Nanobody design against a small ubiquitin-related modifier

The target was a small ubiquitin-related modifier (SUMO), a compact protein that cells attach to other proteins to regulate them.

Target sequence: MSNVYILHSLISPFFTLLLLFQEGVKTENDHINLKVAGQDGSVVQFKIKRHTPLSKLMKAYCERQGLSIRQIRFRFDGQPINETDTPAQLEMEDEDTIDVFQQQTGGFC

The site lay where a strand met a helix. The target's strand, V43 to K49, offered an exposed backbone edge and the hydrophobic F46 and I48. Its helix presented K56, K59, E63 and R64 around the small A60. The binder was a nanobody of 119 residues.

Starting sequence: QVQLVESGGGLVQAGGSLRLSCAASGIDWSDDEMGWYRQAPGKERELVAGIYIATDIEYYADSVKGRFTISRDNAKNTVYLQMNSLKPEDTAVYYCAADEEGSTKYKYWGQGTQVTVSS

Backbone model:
């Protein structure tokens, strides 16, 4: 009988309040922690909102490391990250890792 | 014109906690970045944590992740570093830093506050 209180909240006007809270759910659970791992073994941790464009994180990483964004590439699950991608759109989870690779001009030309 | 004043440093036993404060004046909070660096004797100054004020993006060195939390109080123009589960290797002088938008280096630095963690 421990579930009696749960049942009451399911059948009350709680559902109407729940619909109003769905807008707030995005705000309340909208931060995740991401790791950005360099080829040199360095890791920088970021805490950002799930709907923030990852271009802002990539810019922040470059500023903190003293790197040009033209000199490096960012990948998640082996795929390049586009400027408008967000953690939500890529379905990133807490503690996911973004990998950073040096772009070598001589190695491809 | 920009002044950064750190406080809250001291001696603490391993496993303990401290909260550092950095009071800032002369900074345009809409576009600026603030952060914490530390330097142990004989080592290079290293990143600890920082925050981008306009976007509310926080960043942390891997060595302090899960133990340190950066926060801010805009009404007081103050940034805090909450340091929990302190280890002897966290012993260092901690510097508050601030930067203008788009810079790759912090332009303004405080004088530092000593944190000593005894085992």
């Amino acid at each position: 009988m421990s579930n009696v209180y749960i049942l009451h909240s399911l059948i009350s006007p709680f559902f109407t309040l729940l619909l109003l809270f769905q807008e707030g759910v995005k705000t309340e659970n909208d931060h995740i922690n991401l790791k950005v791992a360099g080829q040199d073994g360095s890791v920088v941790q970021f805490k950002i909102k799930r709907h923030t464009p990852l271009s802002k994180l990539m810019k922040a990483y470059c500023e903190r490391q003293g790197l040009s964004i033209r000199q490096i590439r960012f990948r998640f699950d082996g795929q390049p990250i586009n400027e408008t991608d967000t953690p939500a759109q890529l379905e990133m989870e807490d503690e996911d890792t973004i990998d950073v690779f040096q772009q070598q001009t001589g190695g491809f030309c | 014109q920009v002044q950064l004043v750190e406080s809250g440093g001291g001696l603490v036993q391993a496993g303990g906690s401290l909260r550092l404060s950095c009071a800032a004046s002369g900074i345009d909070w809409s576009d600026d970045e603030m952060g914490w660096y530390r330097q142990a004797p004989g080592k290079e100054r290293e990143l600890v944590a920082g925050i981008y004020i306009a976007t509310d993006i926080e960043y942390y060195a891997d060595s302090v992740k899960g133990r340190f939390t950066i926060s801010r109080d805009n009404a007081k123009n103050t940034v805090y570093l909450q340091m929990n589960s302190l280890k002897p290797e966290d012993t260092a002088v901690y510097y508050c830093a601030a930067d203008e938008e788009g810079s790759t280096k912090y332009k303004y630095w405080g004088q530092g506050t000593q944190v000593t963690v005894s085992s």

All structures and binding effects here were predicted, not measured, and may be mistaken. Numbering runs sequentially along each chain and follows no antibody scheme.

At the start, the binder's E58 and Y60 paired backbone to backbone with the target strand, while its I57 and Y59 rested on the target's F46. The binder's E33, Y52 and Y106 faced the helix. Each round made replacements in the best design so far, called the template, and was judged against it.

Round 1. Y52->F/I57->V/Y59->W, all in CDR2, gave a design that was far less likely to bind, by the model. The binder's Y52 had hydrogen-bonded to the target's E63, R64 and A60 backbone. Its I57 had lain against the target's F46, I48 and K56, and its Y59 against F46 and R64. The replacements removed a hydroxyl, shortened one hydrophobic side chain and enlarged another. The variant could not be placed reliably on the target, and the three effects could not be separated.

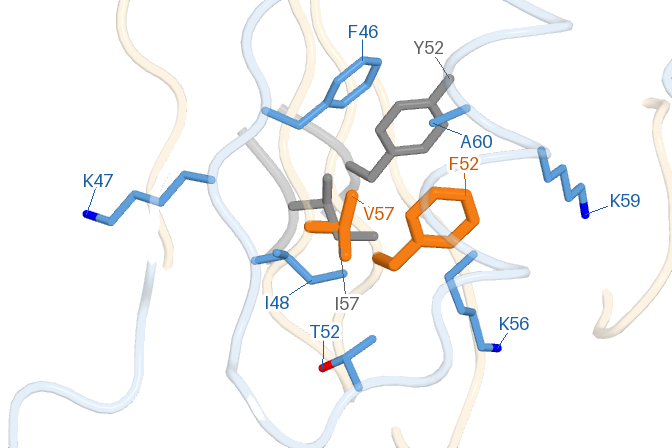
The binder's I57->V and Y52->F near the target's F46, I48, K56 and A60, with old side chains gray, new ones orange and target residues blue. The close-ups each come from a single predicted structure, whose polar contacts are dashed; the text goes by what most predictions agree on, which may be fewer bonds.

Round 2. With D56->Y/Y59->W in CDR2, a much weaker binder was expected. The binder's D56 had only grazed the target's H31 and K47, whereas its Y59 sat against F46 and R64. Tryptophan may have been too bulky there, though losing an acid near a lysine could also have mattered. No dependable binding arrangement emerged to settle the question.

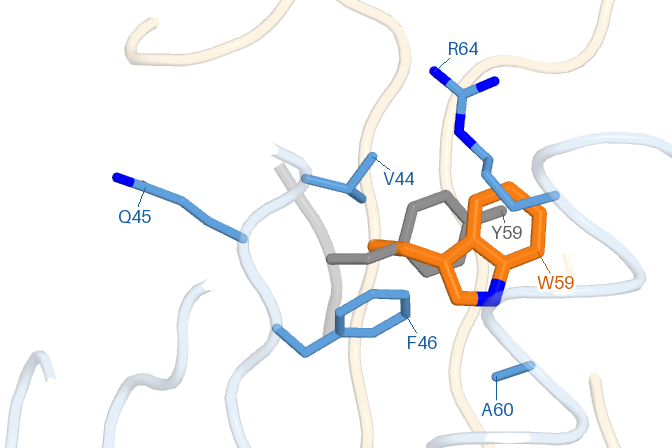
The binder's Y59->W beside the target's V44, F46 and R64.

Round 3. I57->F/E58->Y/Y59->F/Y106->N made binding far less likely, by the model. Three consecutive CDR2 residues that met the target's F46 and K47 changed at once. In CDR3, asparagine removed the ring that had leaned on the target's R64. The complex became uncertain, so even the mild loss of a hydroxyl at binder position 59 could not be judged alone.

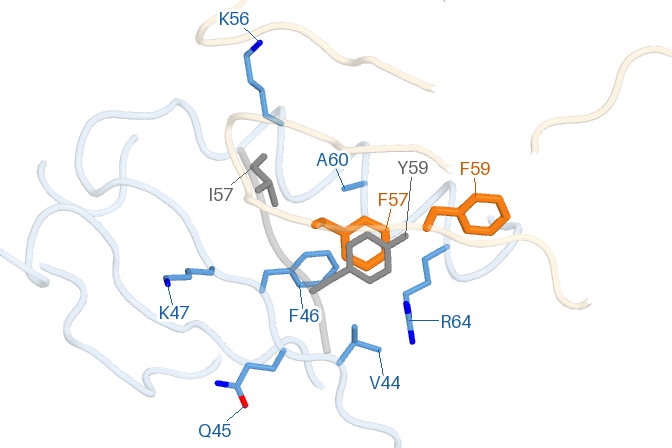
The binder's I57->F and Y59->F among the target's F46, K47, K56 and R64.

Round 4. The pair I57->Y/Y106->K was expected to be a much weaker binder, and its position on the target was unresolved. Tyrosine may have crowded the space that the binder's I57 filled between the target's F46, I48 and K56. Lysine put a positive charge where the binder's Y106 had hydrogen-bonded to the target's R64, inviting repulsion. Either could have been responsible.

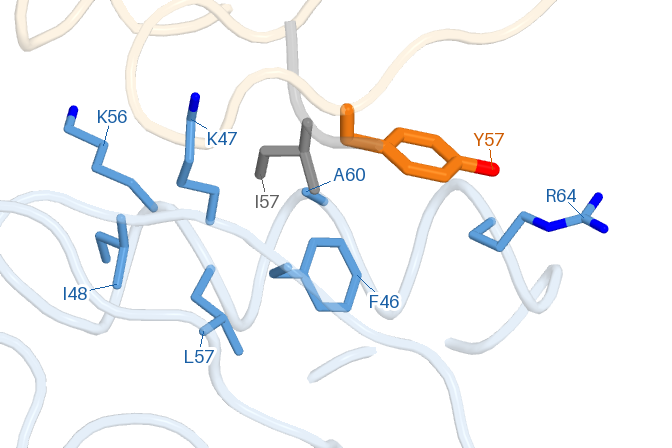
The binder's I57->Y next to the target's F46, I48 and K56.

Round 5. E33->D/T55->Q/Y59->H/D99->S, spread over all three CDRs, left the design far less likely to bind, by the model. The binder's E33 had formed a salt bridge with the target's R64, which a shorter acid might struggle to reach. Its T55 had touched the target's K56, and histidine offered F46 a smaller, more polar ring than Y59 had. The binder's D99 had made no lasting contact. Without a trustworthy complex, no single cause stood out.

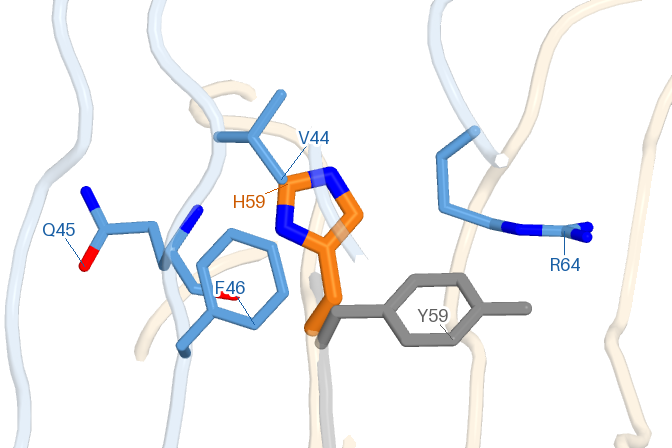
The binder's Y59->H, laid onto the earlier design's pose, near the target's F46 and R64.

Round 6. Y59->R alone was expected to give a much weaker binder, with no clear placement on the target. The tyrosine ring had lain against both the target's F46 and R64, a good setting for an aromatic group. Arginine probably lost that fit while bringing a like charge close to R64. This tied a large predicted loss directly to binder position 59.

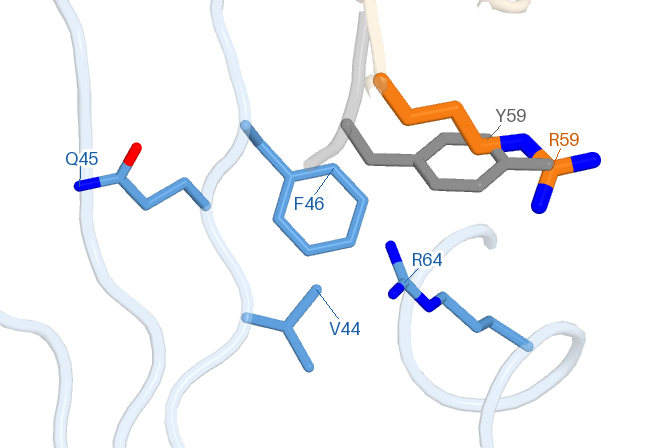
The binder's Y59->R with the target's V44, Q45, F46 and R64.

Round 7. After I57->N, the nanobody was far less likely to bind, by the model, and no longer settled convincingly on the site. Asparagine is near isoleucine in size, but its amide needs hydrogen-bond partners that the target's F46 and I48 side chains cannot supply. The result suggested that this spot between strand and helix called for a nonpolar side chain.

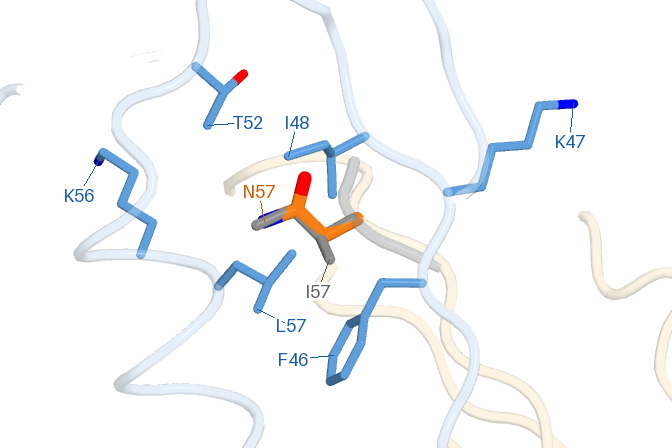
The binder's I57->N, laid onto the earlier design's pose, beside the target's F46, I48 and K56.

Round 8. M34->F/T104->G was expected to be a stronger binder and became the template. Binder position 34, in CDR1, made no lasting target contact as either residue. In CDR3, T104 had only brushed the target's E63, while G104 hydrogen-bonded through its backbone to R64. Glycine's flexibility may have let the loop approach the helix, although an indirect contribution from the phenylalanine could not be excluded.

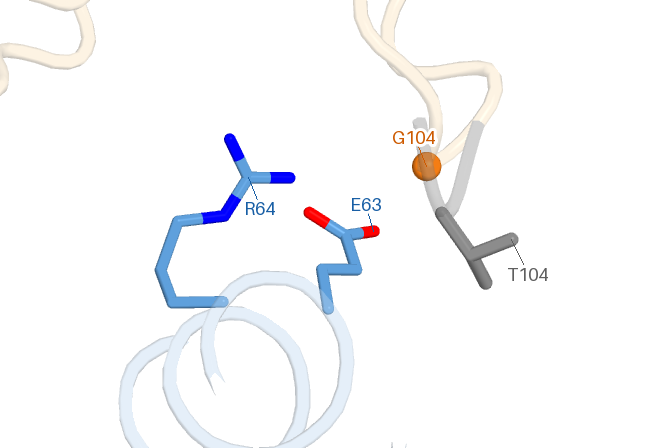
The binder's T104->G near the target's E63 and R64, with the old binder laid onto the new pose.

Round 9. By the model, T55->K/D99->N/G104->E/Y106->Q was far less likely to bind, and it yielded no reliable complex. Lysine at binder position 55 faced the target's K56, a likely repulsion. The other replacements removed an acid near the target's E63, the glycine whose backbone reached R64, and the ring lying on R64. Any relief of repulsion with E63 was evidently not enough.

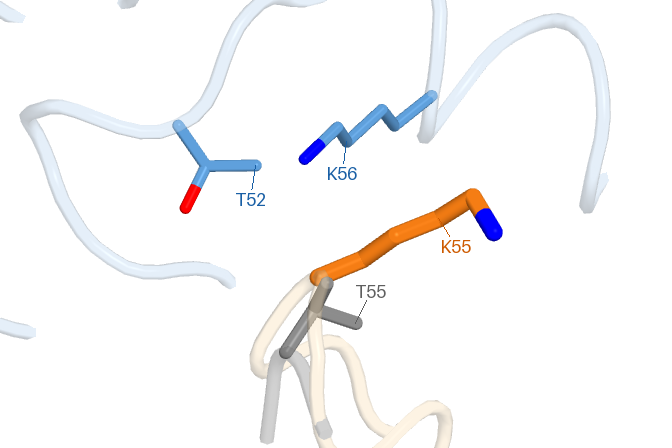
The binder's T55->K near the target's T52 and K56.

Round 10. The single replacement T55->V was expected to produce a much weaker binder, whose placement was uncertain. Valine keeps threonine's shape but has a methyl in place of the hydroxyl. The binder's T55 had simply rested against the target's K56, so the contacts did not explain so large a loss. Polarity may have mattered beside the lysine, or for the shape of CDR2.

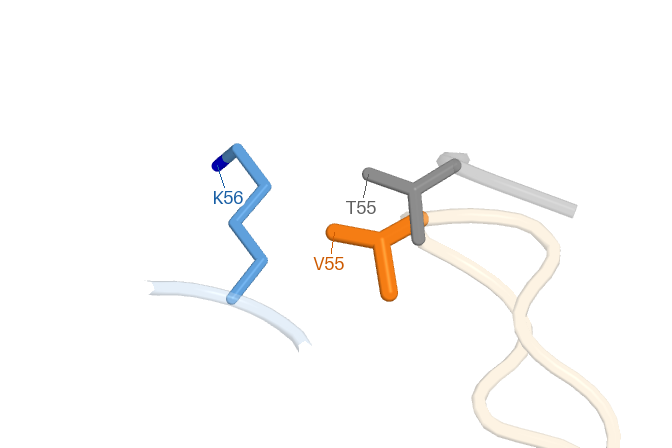
The binder's T55->V beside the target's K56.

Round 11. I57->A/Y59->D made the design far less likely to bind, by the model. Both binder residues had covered the target's F46. Alanine would leave much of isoleucine's space empty, and aspartate, though it might attract the target's R64, offered no ring for F46. No credible complex was found, consistent with a need for hydrophobic cover here.

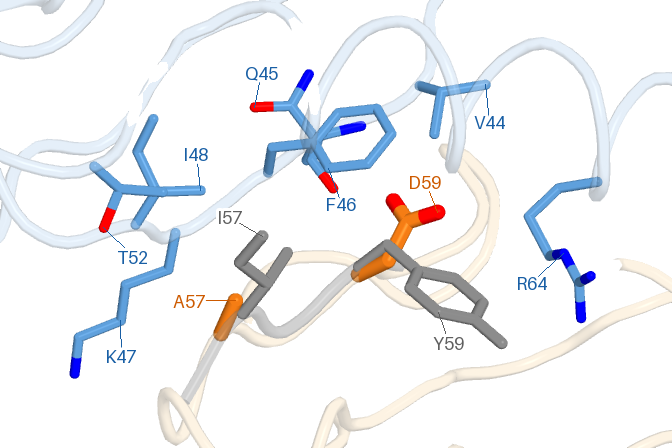
The binder's Y59->D and I57->A, laid onto the earlier design's pose, around the target's F46, I48 and R64.

Round 12. A much weaker binder was expected from T55->N/Y59->L, again without a settled arrangement. Asparagine kept a polar, uncharged group beside the target's K56. Leucine kept hydrophobic character near the target's F46 and R64 but lacked tyrosine's flat face and hydroxyl. Preserving broad chemical character seemed insufficient at one or both positions.

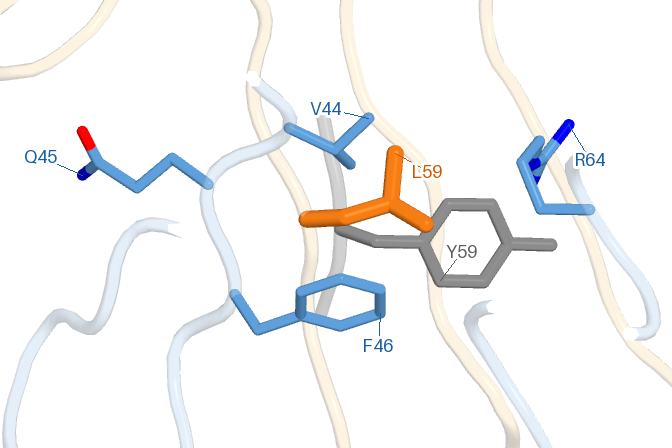
The binder's Y59->L near the target's F46 and R64.

Round 13. With E58->D, the design was far less likely to bind, by the model, and could not be positioned with confidence. The binder's E58 had paired with the backbone of the target's K47 and lain alongside that residue. Aspartate keeps the charge but is one methylene shorter and less suited to a strand. It may therefore have disturbed both the side-chain contact and the backbone pairing.

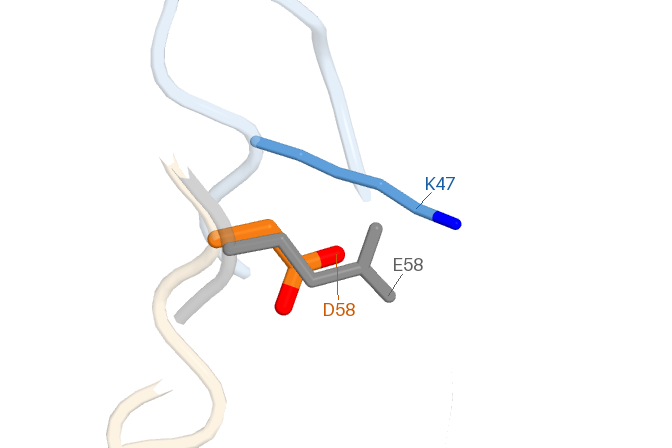
The binder's E58->D opposite the target's K47.

Round 14. T55->D was expected to be a much stronger binder and became the template. Aspartate kept threonine's contact with the target's K56 and added a salt bridge to it. Because it was the only replacement, the gain belonged to this position. Charge pairing was the likely reason, and it fitted the poor showing of valine and of the combinations containing glutamine, lysine or asparagine here.

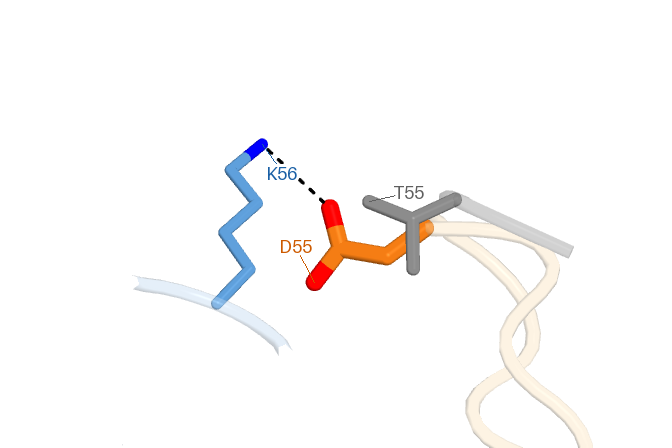
The binder's T55->D beside the target's K56.

Round 15. Y52->W/Y106->V was about as likely to bind as the template, by the model, and was not kept. The binder's W52 retained the contact with the target's A60 and the hydrogen bond to E63. It also reached F46 and lay against R64 instead of hydrogen-bonding to it. The binder's Y59 gained a contact with the target's V44. However, V106 lost touch with the target, and the binder's E33 lost its salt bridge to R64. Gains and losses appeared to cancel.

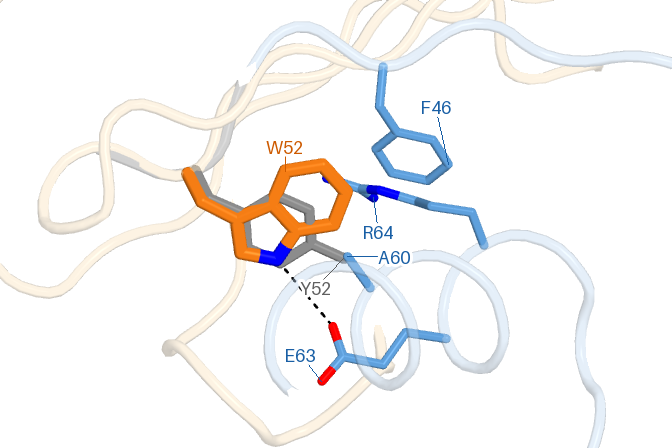
The binder's Y52->W among the target's F46, A60, E63 and R64.

Round 16. Y52->I/D99->I/K105->E was expected to give a stronger binder, and all three replacements entered the template. The contacts did not readily explain this. The binder's I52 gave up the hydrogen bonds to the target's E63 and R64 and only skimmed A60. Its D99 had by then formed a salt bridge with R64, which I99 reduced to a faint touch. The binder's E105 just reached R64, where K105 had made no lasting contact. An acid may have suited the basic helix better, or the isoleucines may have steadied the loops.

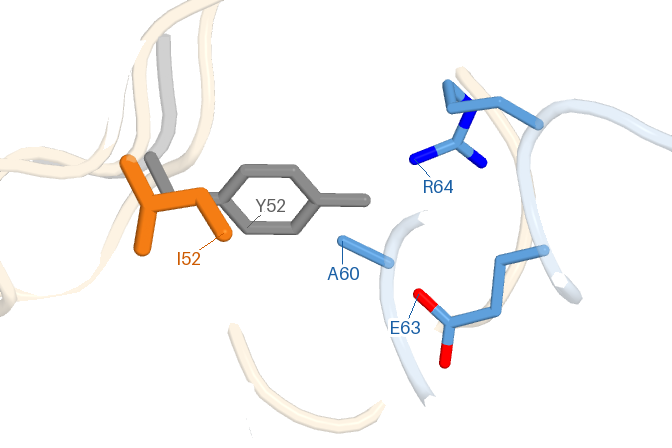
The binder's Y52->I facing the target's A60, E63 and R64.

Round 17. D28->T/D31->N/E101->Y/Y106->F was more likely to bind, by the model, and was kept. The two CDR1 positions had no lasting target contact before or after. In CDR3, E101 had also been unengaged, but Y101 lay against the target's K56 and hydrogen-bonded to its backbone. The binder's F106 preserved the ring contact with the target's R64, and its G104 gained a backbone hydrogen bond to E63. Y101 was a plausible source of the gain, though it was never tested alone.

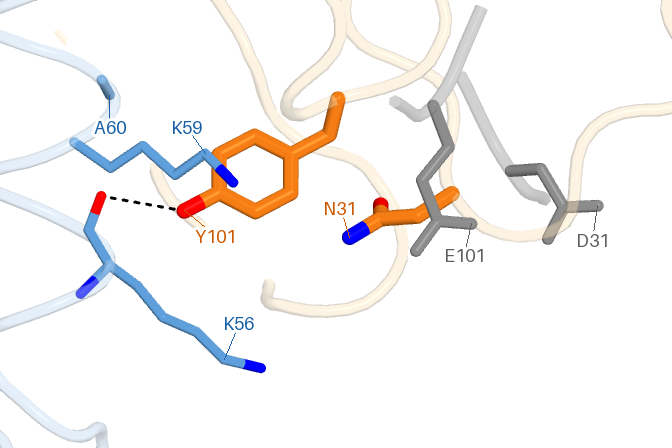
The binder's E101->Y and D31->N, with the target's K56, K59 and A60.

The design from round 17 was the best overall, combining the replacements from rounds 8, 14, 16 and 17. It had a confidently predicted interface and was expected to be a much stronger binder than the starting nanobody.

Final sequence: QVQLVESGGGLVQAGGSLRLSCAASGITWSNDEFGWYRQAPGKERELVAGIIIADDIEYYADSVKGRFTISRDNAKNTVYLQMNSLKPEDTAVYYCAAIEYGSGEFKYWGQGTQVTVSS

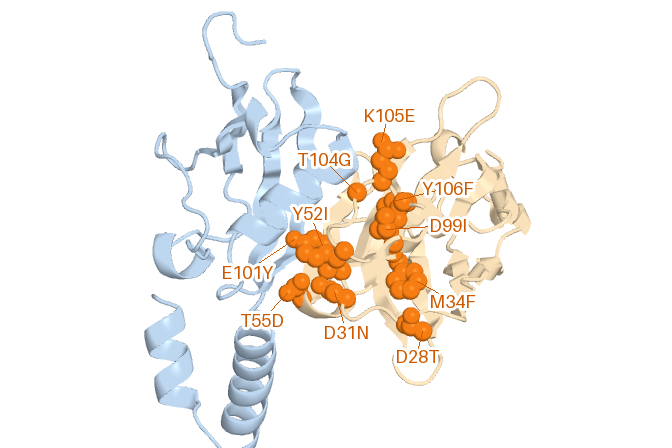
The whole final complex, with the target pale blue, the binder pale orange and side chains that differ from the start shown as orange spheres.

Along the target strand, the predictions favored keeping the original fit. The binder's E58 and Y60 paired with the backbones of the target's K47 and Q45, supported by hydrogen bonds from the binder's D56, D62 and K65 to the target's H31, Q45 and N33, respectively. The target's F46 was best served by a branched hydrophobic I57 and an aromatic Y59. Every variant that altered binder position 57, 58 or 59 fared far worse, although only I57->N, E58->D and Y59->R were tested alone.

Along the target helix, the predictions favored acids and rings against the basic side chains. The clearest gain was aspartate at binder position 55, paired with the target's K56, which the binder's Y101 also contacted. The target's R64 was met by an acid at binder position 33, a ring at 106 and the backbone of G104. Binder position 52 was more tolerant, accepting tryptophan or isoleucine alongside other replacements. The changes to avoid were a polar residue at 57, a shorter acid at 58, valine at 55 and, probably, positive charges facing the target's K56 or R64.